# Nanobody designs against ribulose-phosphate 3-epimerase

The target is ribulose-phosphate 3-epimerase from Coriobacteriales.

Target sequence: MKIAPSLMNMGLLHVKDDIKQLDPYTDFYHVDIIDWHYVKNMCLSPQVIKEIRKVTDKPIEAHLYVDNLEEDLIDYCLQCGADIITMPSDIVGRSIHRFSKLIHVRKAKVGVFLNPSQPVSEIQQYSDVLDQLILLSVDPGFTGQDFVQGTFQKIANAKSYREKSSSDYMITVDGGCNQSNFKRLFDAGADALVLGRGLFDRNADLGTAISETYKEFTRLEAAS

Starting nanobody, numbered sequentially: QVQLVESGGGMVQPGGSLRLSCAASGFSFFFDDMAWVRRAPGKGPEWVSTIISTGHSTYYADSVKGRFTISRDNAKNTLYLQMNSLKPEDTALYYCARVFRSPGNPRNPILDYWGQGTQVTVSS

Predicted structure:
Amino acid sequence: MKIAPSLMNMGLLHVKDDIKQLDPYTDFYHVDIIDWHYVKNMCLSPQVIKEIRKVTDKPIEAHLYVDNLEEDLIDYCLQCGADIITMPSDIVGRSIHRFSKLIHVRKAKVGVFLNPSQPVSEIQQYSDVLDQLILLSVDPGFTGQDFVQGTFQKIANAKSYREKSSSDYMITVDGGCNQSNFKRLFDAGADALVLGRGLFDRNADLGTAISETYKEFTRLEAAS
Amino acid sequence: QVQLVESGGGMVQPGGSLRLSCAASGFSFFFDDMAWVRRAPGKGPEWVSTIISTGHSTYYADSVKGRFTISRDNAKNTLYLQMNSLKPEDTALYYCARVFRSPGNPRNPILDYWGQGTQVTVSS
Repeated sequence: MKIAPSLMNMGLLHVKDDIKQLDPYTDFYHVDIIDWHYVKNMCLSPQVIKEIRKVTDKPIEAHLYVDNLEEDLIDYCLQCGADIITMPSDIVGRSIHRFSKLIHVRKAKVGVFLNPSQPVSEIQQYSDVLDQLILLSVDPGFTGQDFVQGTFQKIANAKSYREKSSSDYMITVDGGCNQSNFKRLFDAGADALVLGRGLFDRNADLGTAISETYKEFTRLEAAS
Repeated sequence: QVQLVESGGGMVQPGGSLRLSCAASGFSFFFDDMAWVRRAPGKGPEWVSTIISTGHSTYYADSVKGRFTISRDNAKNTLYLQMNSLKPEDTALYYCARVFRSPGNPRNPILDYWGQGTQVTVSS
């Protein structure tokens, strides 16, 4: 499985140092951008992407929890150096083809995320434009939620549909991913995990935390 | 199924140029670092070059640095190797490879999928 550290779990005063420690084992960075309308939280601005682009060559995902999403925010994220634009599946129903064309013309990648209550069937009419499908395993917007157990079947459904449809999307799980469920997430067919507390609280030294996570994922892949 | 198909090999005189291509399918090419590896006659595999998934950074073996240029087109799922100022020592079977993981060292990648290779022969 690929490792995507969440910037939401980094202290604002030491983001640069955290990235330097994580970068050797990071596959891509996950940046939550929240407008206080899609969910009642406010988080990182696209300008944070511009700043971290200065210290990493790794892919950067702009994960948009944005209710009134238009092309101007997408363009701004791309100008800041985002490589992946991930949009709410329940917002982009009238615009997914327009937005995906805009993103692909800019040589970036298109993602959507599904909330825990949303089935994989909701993406079937546009799955061919997707480069990433994110499955939320908790409701968006706040911490401390229990992992939604139905997520494992949703991962398996997304994998099965990808094979049937000849789609190429990466299956990513976001929310409550840690050592207690890594094996089960892998066995279900997850390709990547967005890691918050399951990475950042694993060890006081972030370099050790991510290297141990990498070794654990390598052991899972070798045993399969 | 992961597939890597190399092309663009051939015979060339010393000092000549070739451009190798690698068509990738069956995986999300954008998310993976890619490498070129070569095998000279009677020798084991030699790492040639690595490119990070986004194309932002490139790495070269000392033996090819300044003569070879790795690139990728993520829209076309294609990896390239531009080879200039070719020497007889560059004669080898050239493989496109997917980096499985690069644990802090893109100059010593762990490779999980290889193509069939394309032959490059440099002789007068």

All structures and effects on binding here are computed rather than measured.

## CDR1 and CDR3 contacts

The first design is p.Ser28Thr. Predicted call: binding is essentially unchanged. Serine and threonine both hydrogen-bond to the backbone of target Asp168, and the extra methyl group appears to add nothing. The starting sequence remains the working design.

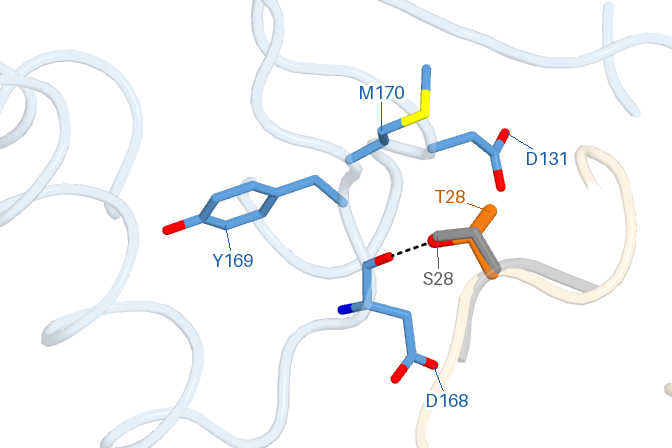
The p.Ser28Thr site, with the old side chain gray, the new one orange, and target residues including Asp168 and Met170 blue. Dashes in these pictures mark polar contacts in a single prediction; the text follows the consensus of the predictions, so the two can differ.

Once p.Arg101Phe is made, the binder is expected to grip more loosely than the working design. Arg101 forms salt bridges with target Asp27 and Glu221, hydrogen-bonds to the Met1 backbone and rests against Tyr214. The variant cannot be placed reliably, but a ring without charge or hydrogen-bond donors probably suits this acidic site poorly. Arg101 stays.

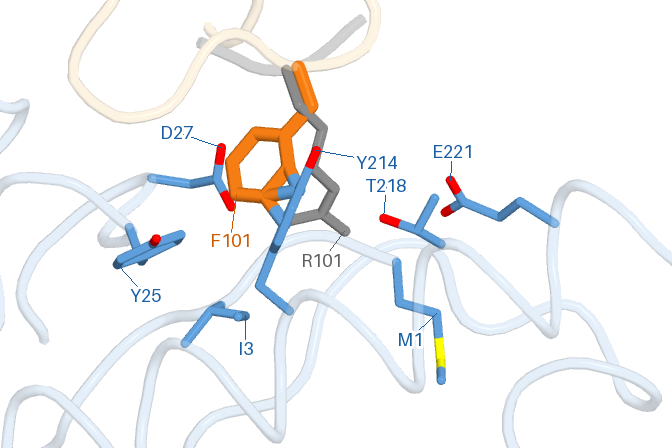
The p.Arg101Phe edit among target Met1, Asp27, Tyr214 and Glu221.

The p.Phe31Arg variant's affinity is estimated to be lower than the working design's. Phe31 lies against target Lys2, Phe28, Ile84 and Met170, a largely hydrophobic patch. No dependable pose emerges for arginine, which would presumably bring an unwelcome charge into that patch, beside a lysine. Phe31 stays.

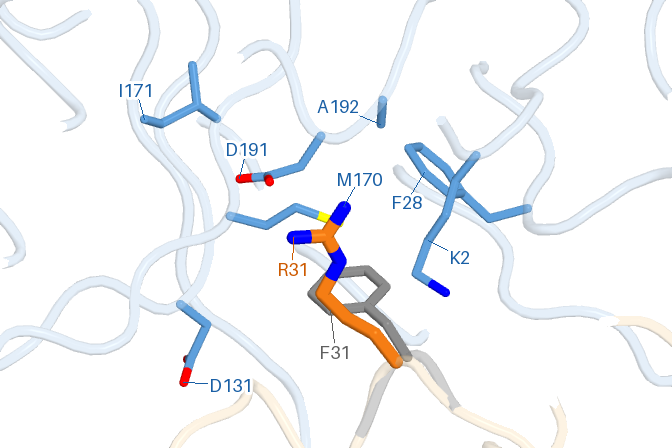
The p.Phe31Arg variant laid onto the earlier pose, near target Lys2, Phe28 and Met170.

## CDR2 and CDR1, at target Asp57 and Lys2

Next comes p.Thr54Ile, and the predicted call is reduced binding. Thr54 hydrogen-bonds to the backbone of target Asp57 and touches Pro59. Isoleucine keeps the branched shape but is larger and lacks the hydroxyl. Either difference could matter, though the variant's placement is uncertain. The edit is dropped.

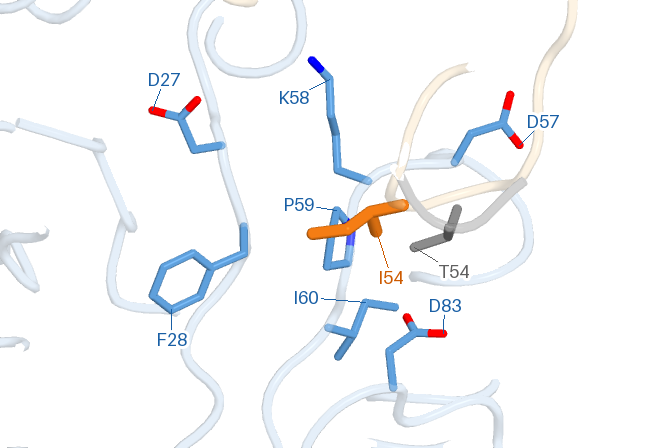
The p.Thr54Ile variant laid onto the earlier pose, beside target Asp57 and Pro59.

With p.Asp32Tyr, the binder is predicted to hold the target more tightly than the working design does. A salt bridge to target Lys2 gives way to tyrosine packing against the same residue. Binder Phe31 also gains a backbone hydrogen bond to Lys2 and a contact with target Gln132. Better seating of CDR1 seems to outweigh the lost charge pair. Tyr32 joins the working design.

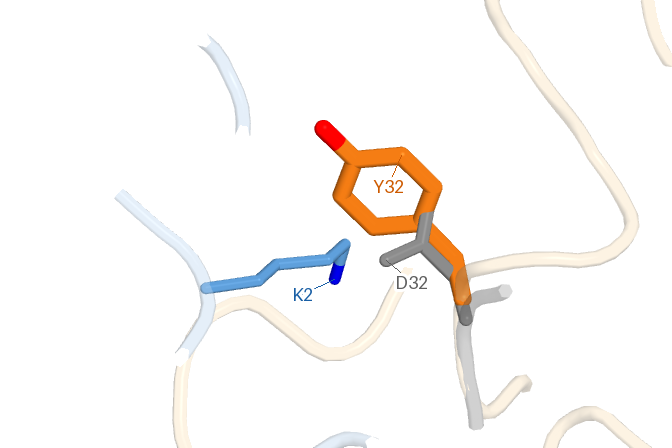
The p.Asp32Tyr edit beside target Lys2.

Estimated affinity for p.Phe31Glu falls far below the working design's. The edit removes the ring that contacts target Lys2, Phe28, Ile84, Gln132 and Met170, and no trustworthy pose results. Both charges fare badly here, suggesting that the patch needs nonpolar bulk. Phe31 is retained.

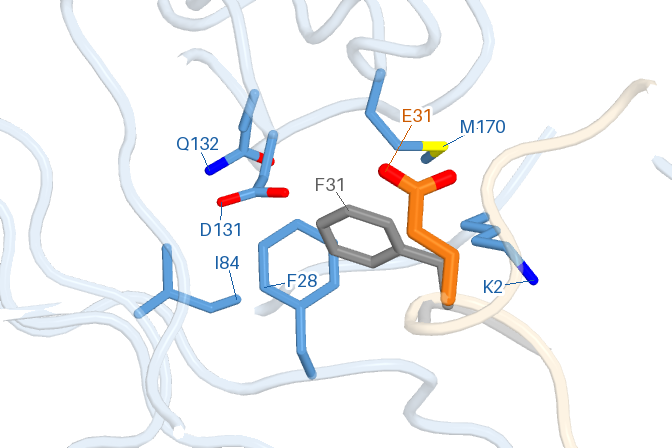
The p.Phe31Glu variant laid onto the earlier pose, among target Phe28, Ile84 and Met170.

For p.Ser57Arg, the predicted call is weaker binding. Binder Ser57 hydrogen-bonds to target Asp57. With arginine, the nanobody adopts a different pose, in which the new residue forms a salt bridge with target Asp168 and hydrogen-bonds to the backbones of Arg162 and Ser165. These contacts belong to another arrangement, so they cannot be read as additions to the existing interface. Ser57 stays.

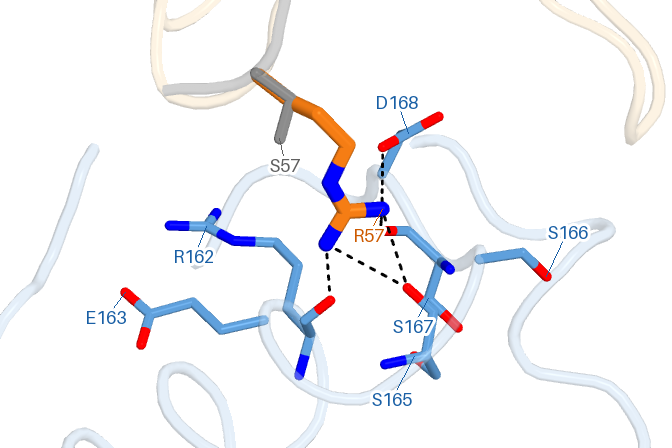
The p.Ser57Arg site, with the old binder laid onto the new pose near target Arg162, Ser165 and Asp168.

## CDR3 near target Pro24

Once p.Gly104Pro is made, a tighter grip than the working design's is expected. Glycine's backbone hydrogen bond to target Pro24 is replaced by a ring nestled against Pro24, Tyr25 and Tyr214. Binder Pro103 loses its Tyr214 contact, while Arg101 gains packing against target Asp27 and hydrogen bonds to Thr218 and the Tyr214 backbone. Proline may both fill space and stiffen the loop. It is carried forward.

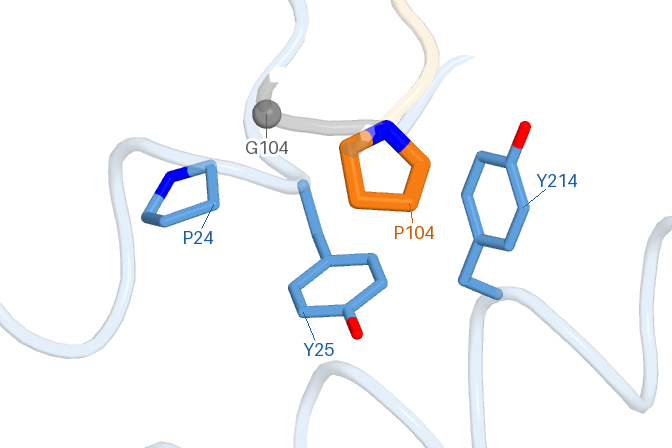
The p.Gly104Pro edit against target Pro24, Tyr25 and Tyr214.

## CDR2 around target Pro59

The p.Ser53Leu variant's affinity is estimated to be far lower than the working design's. Ser53 only grazes target Pro59, and the leucine variant has no reliable placement. So slight a contact does not explain the loss, though there may be little room for a larger side chain. The edit is dropped.

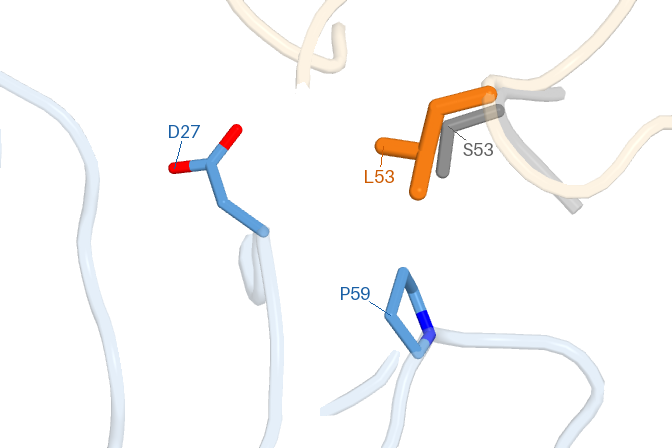
The p.Ser53Leu edit near target Asp27 and Pro59.

Next is p.His56Arg. Predicted call: enhanced binding. Arginine keeps histidine's contact with target Asp57, adds a salt bridge to Asp83 and lies along Arg53. Binder Phe31 also picks up packing against target Lys2. These gains apparently outweigh any repulsion between the two arginines. Arg56 enters the working design.

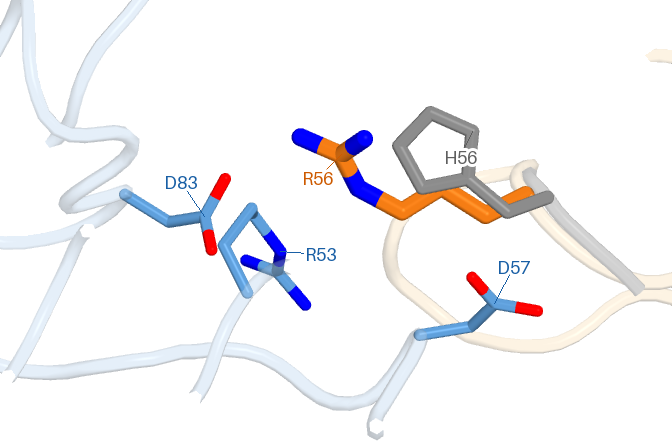
The p.His56Arg edit among target Arg53, Asp57 and Asp83.

## Across the three loops

With p.Arg56Tyr + p.Ser102Asp, the binder is expected to grip far more loosely than the working design. Tyr56 still lies against target Arg53 and Asp57, but the Asp83 salt bridge becomes a hydrogen bond. Asp102 keeps serine's backbone hydrogen bond to target Asp27 and gains a salt bridge to Lys58, yet trades the side-chain hydrogen bond for a like charge beside Asp27. Binder Ser28 and Phe31 lose packing against target Met170 and Lys2, respectively. Either edit could be responsible, and neither is kept.

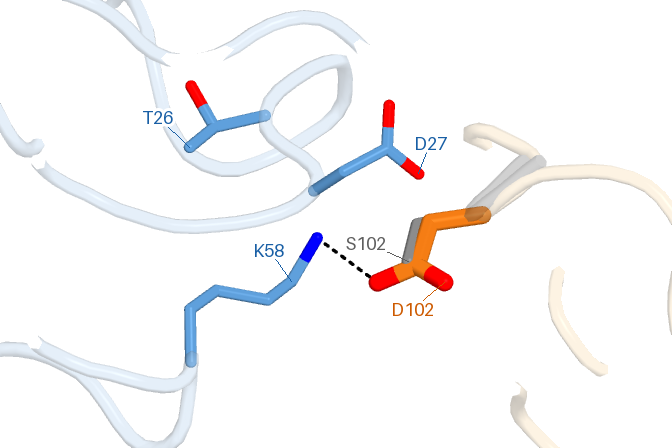
The p.Ser102Asp edit near target Thr26, Asp27 and Lys58.

The p.Gly26Lys + p.Phe100Ala variant's estimated affinity is higher than the working design's. Binder position 26 merely brushes target Asp168 before and after. Ala100 gives up phenylalanine's contact with target Glu221 and scarcely reaches Lys2. Binder Pro104 gains packing against target Pro24, while Ser102 loses a hydrogen bond to target Asp27. These contacts do not explain the gain, and neither edit can be credited alone. Both are carried forward.

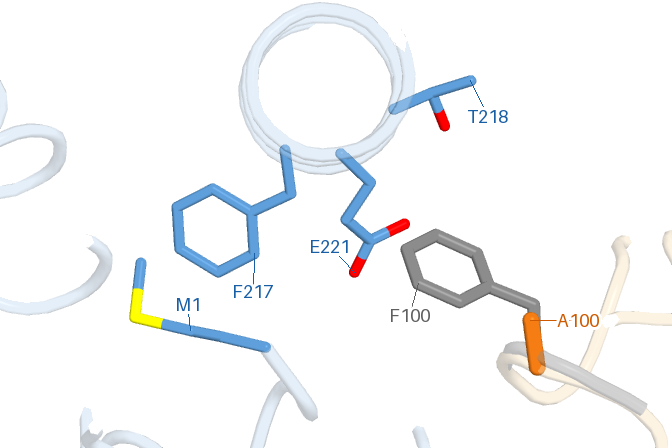
The p.Phe100Ala edit near target Met1, Phe217 and Glu221.

For p.Ser53Val, the predicted call is greatly reduced binding. Valine makes fuller contact with target Pro59 than serine does, but binder Phe30 loses target Pro59 and Asp83, and binder Phe31 loses target Phe28. Together with the leucine result, this suggests that added nonpolar bulk here disturbs neighbouring contacts. Ser53 stays.

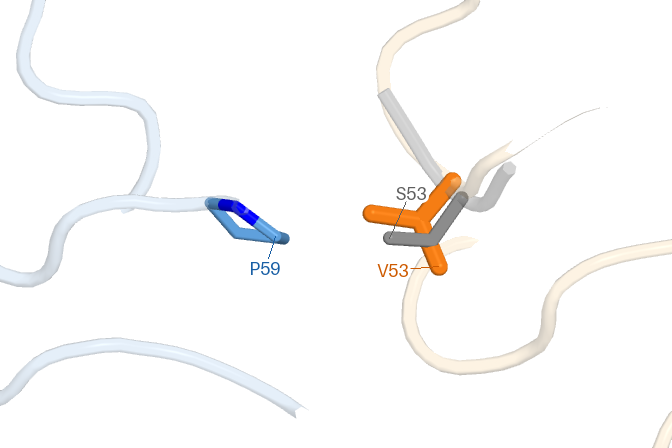
The p.Ser53Val edit beside target Pro59.

Once p.Tyr32Trp + p.Thr54Val is made, the modelled grip is far looser than the working design's. Tryptophan, like tyrosine, rests on target Lys2. Valine keeps target Pro59 and adds Asp83, but forfeits the hydrogen bond to the Asp57 backbone. Binder Ser28, Phe30 and Phe31 lose contact with target Met170, Pro59 and Phe28, respectively. The missing hydroxyl would fit the isoleucine result, though the larger ring may also contribute. Neither edit is kept.

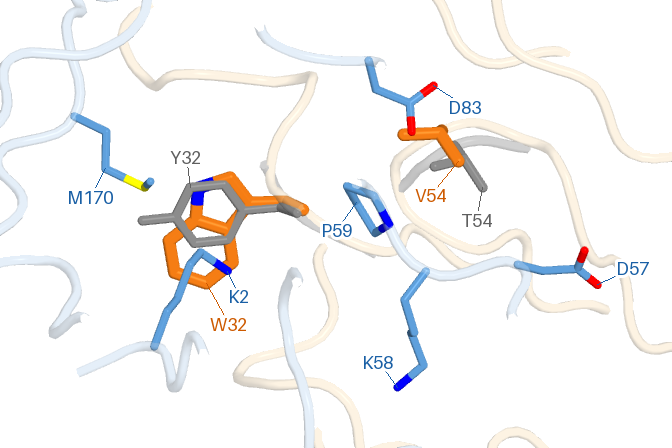
The p.Tyr32Trp + p.Thr54Val edits with target Lys2, Asp57, Pro59 and Asp83.

## The whole interface

The best design carries p.Gly26Lys + p.Asp32Tyr + p.His56Arg + p.Phe100Ala + p.Gly104Pro. It is predicted to bind far better than the start, and its interface is modelled with confidence.

Final sequence: QVQLVESGGGMVQPGGSLRLSCAASKFSFFFYDMAWVRRAPGKGPEWVSTIISTGRSTYYADSVKGRFTISRDNAKNTLYLQMNSLKPEDTALYYCARVARSPPNPRNPILDYWGQGTQVTVSS

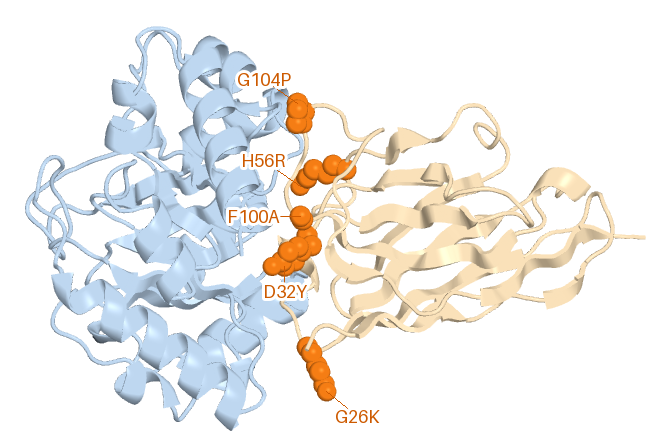
The final complex, with the target pale blue, the binder pale orange and the side chains that differ from the start as orange spheres.

In CDR1, the predictions favor aromatic packing: Phe31 on the target's Phe28, Ile84 and Met170 patch, and Tyr32 along target Lys2. Phe30, which is never varied, covers target Pro59, Asp83, Ile84 and Lys109.

In CDR2, they favor a small serine at 53, hydroxyls at 54 and 57 to engage target Asp57, and arginine at 56 to reach target Asp83. In CDR3, they favor Arg101 between target Asp27 and Glu221, and Pro104 against target Pro24, Tyr25 and Tyr214. Binder Lys26 and Ala100 are supported only as a pair.

The predictions argue against charge at binder position 31, larger nonpolar side chains at 53, losing the hydroxyl at 54, arginine at 57 and phenylalanine at 101. An acid at 102, next to target Asp27, is also suspect, although it is never tested alone.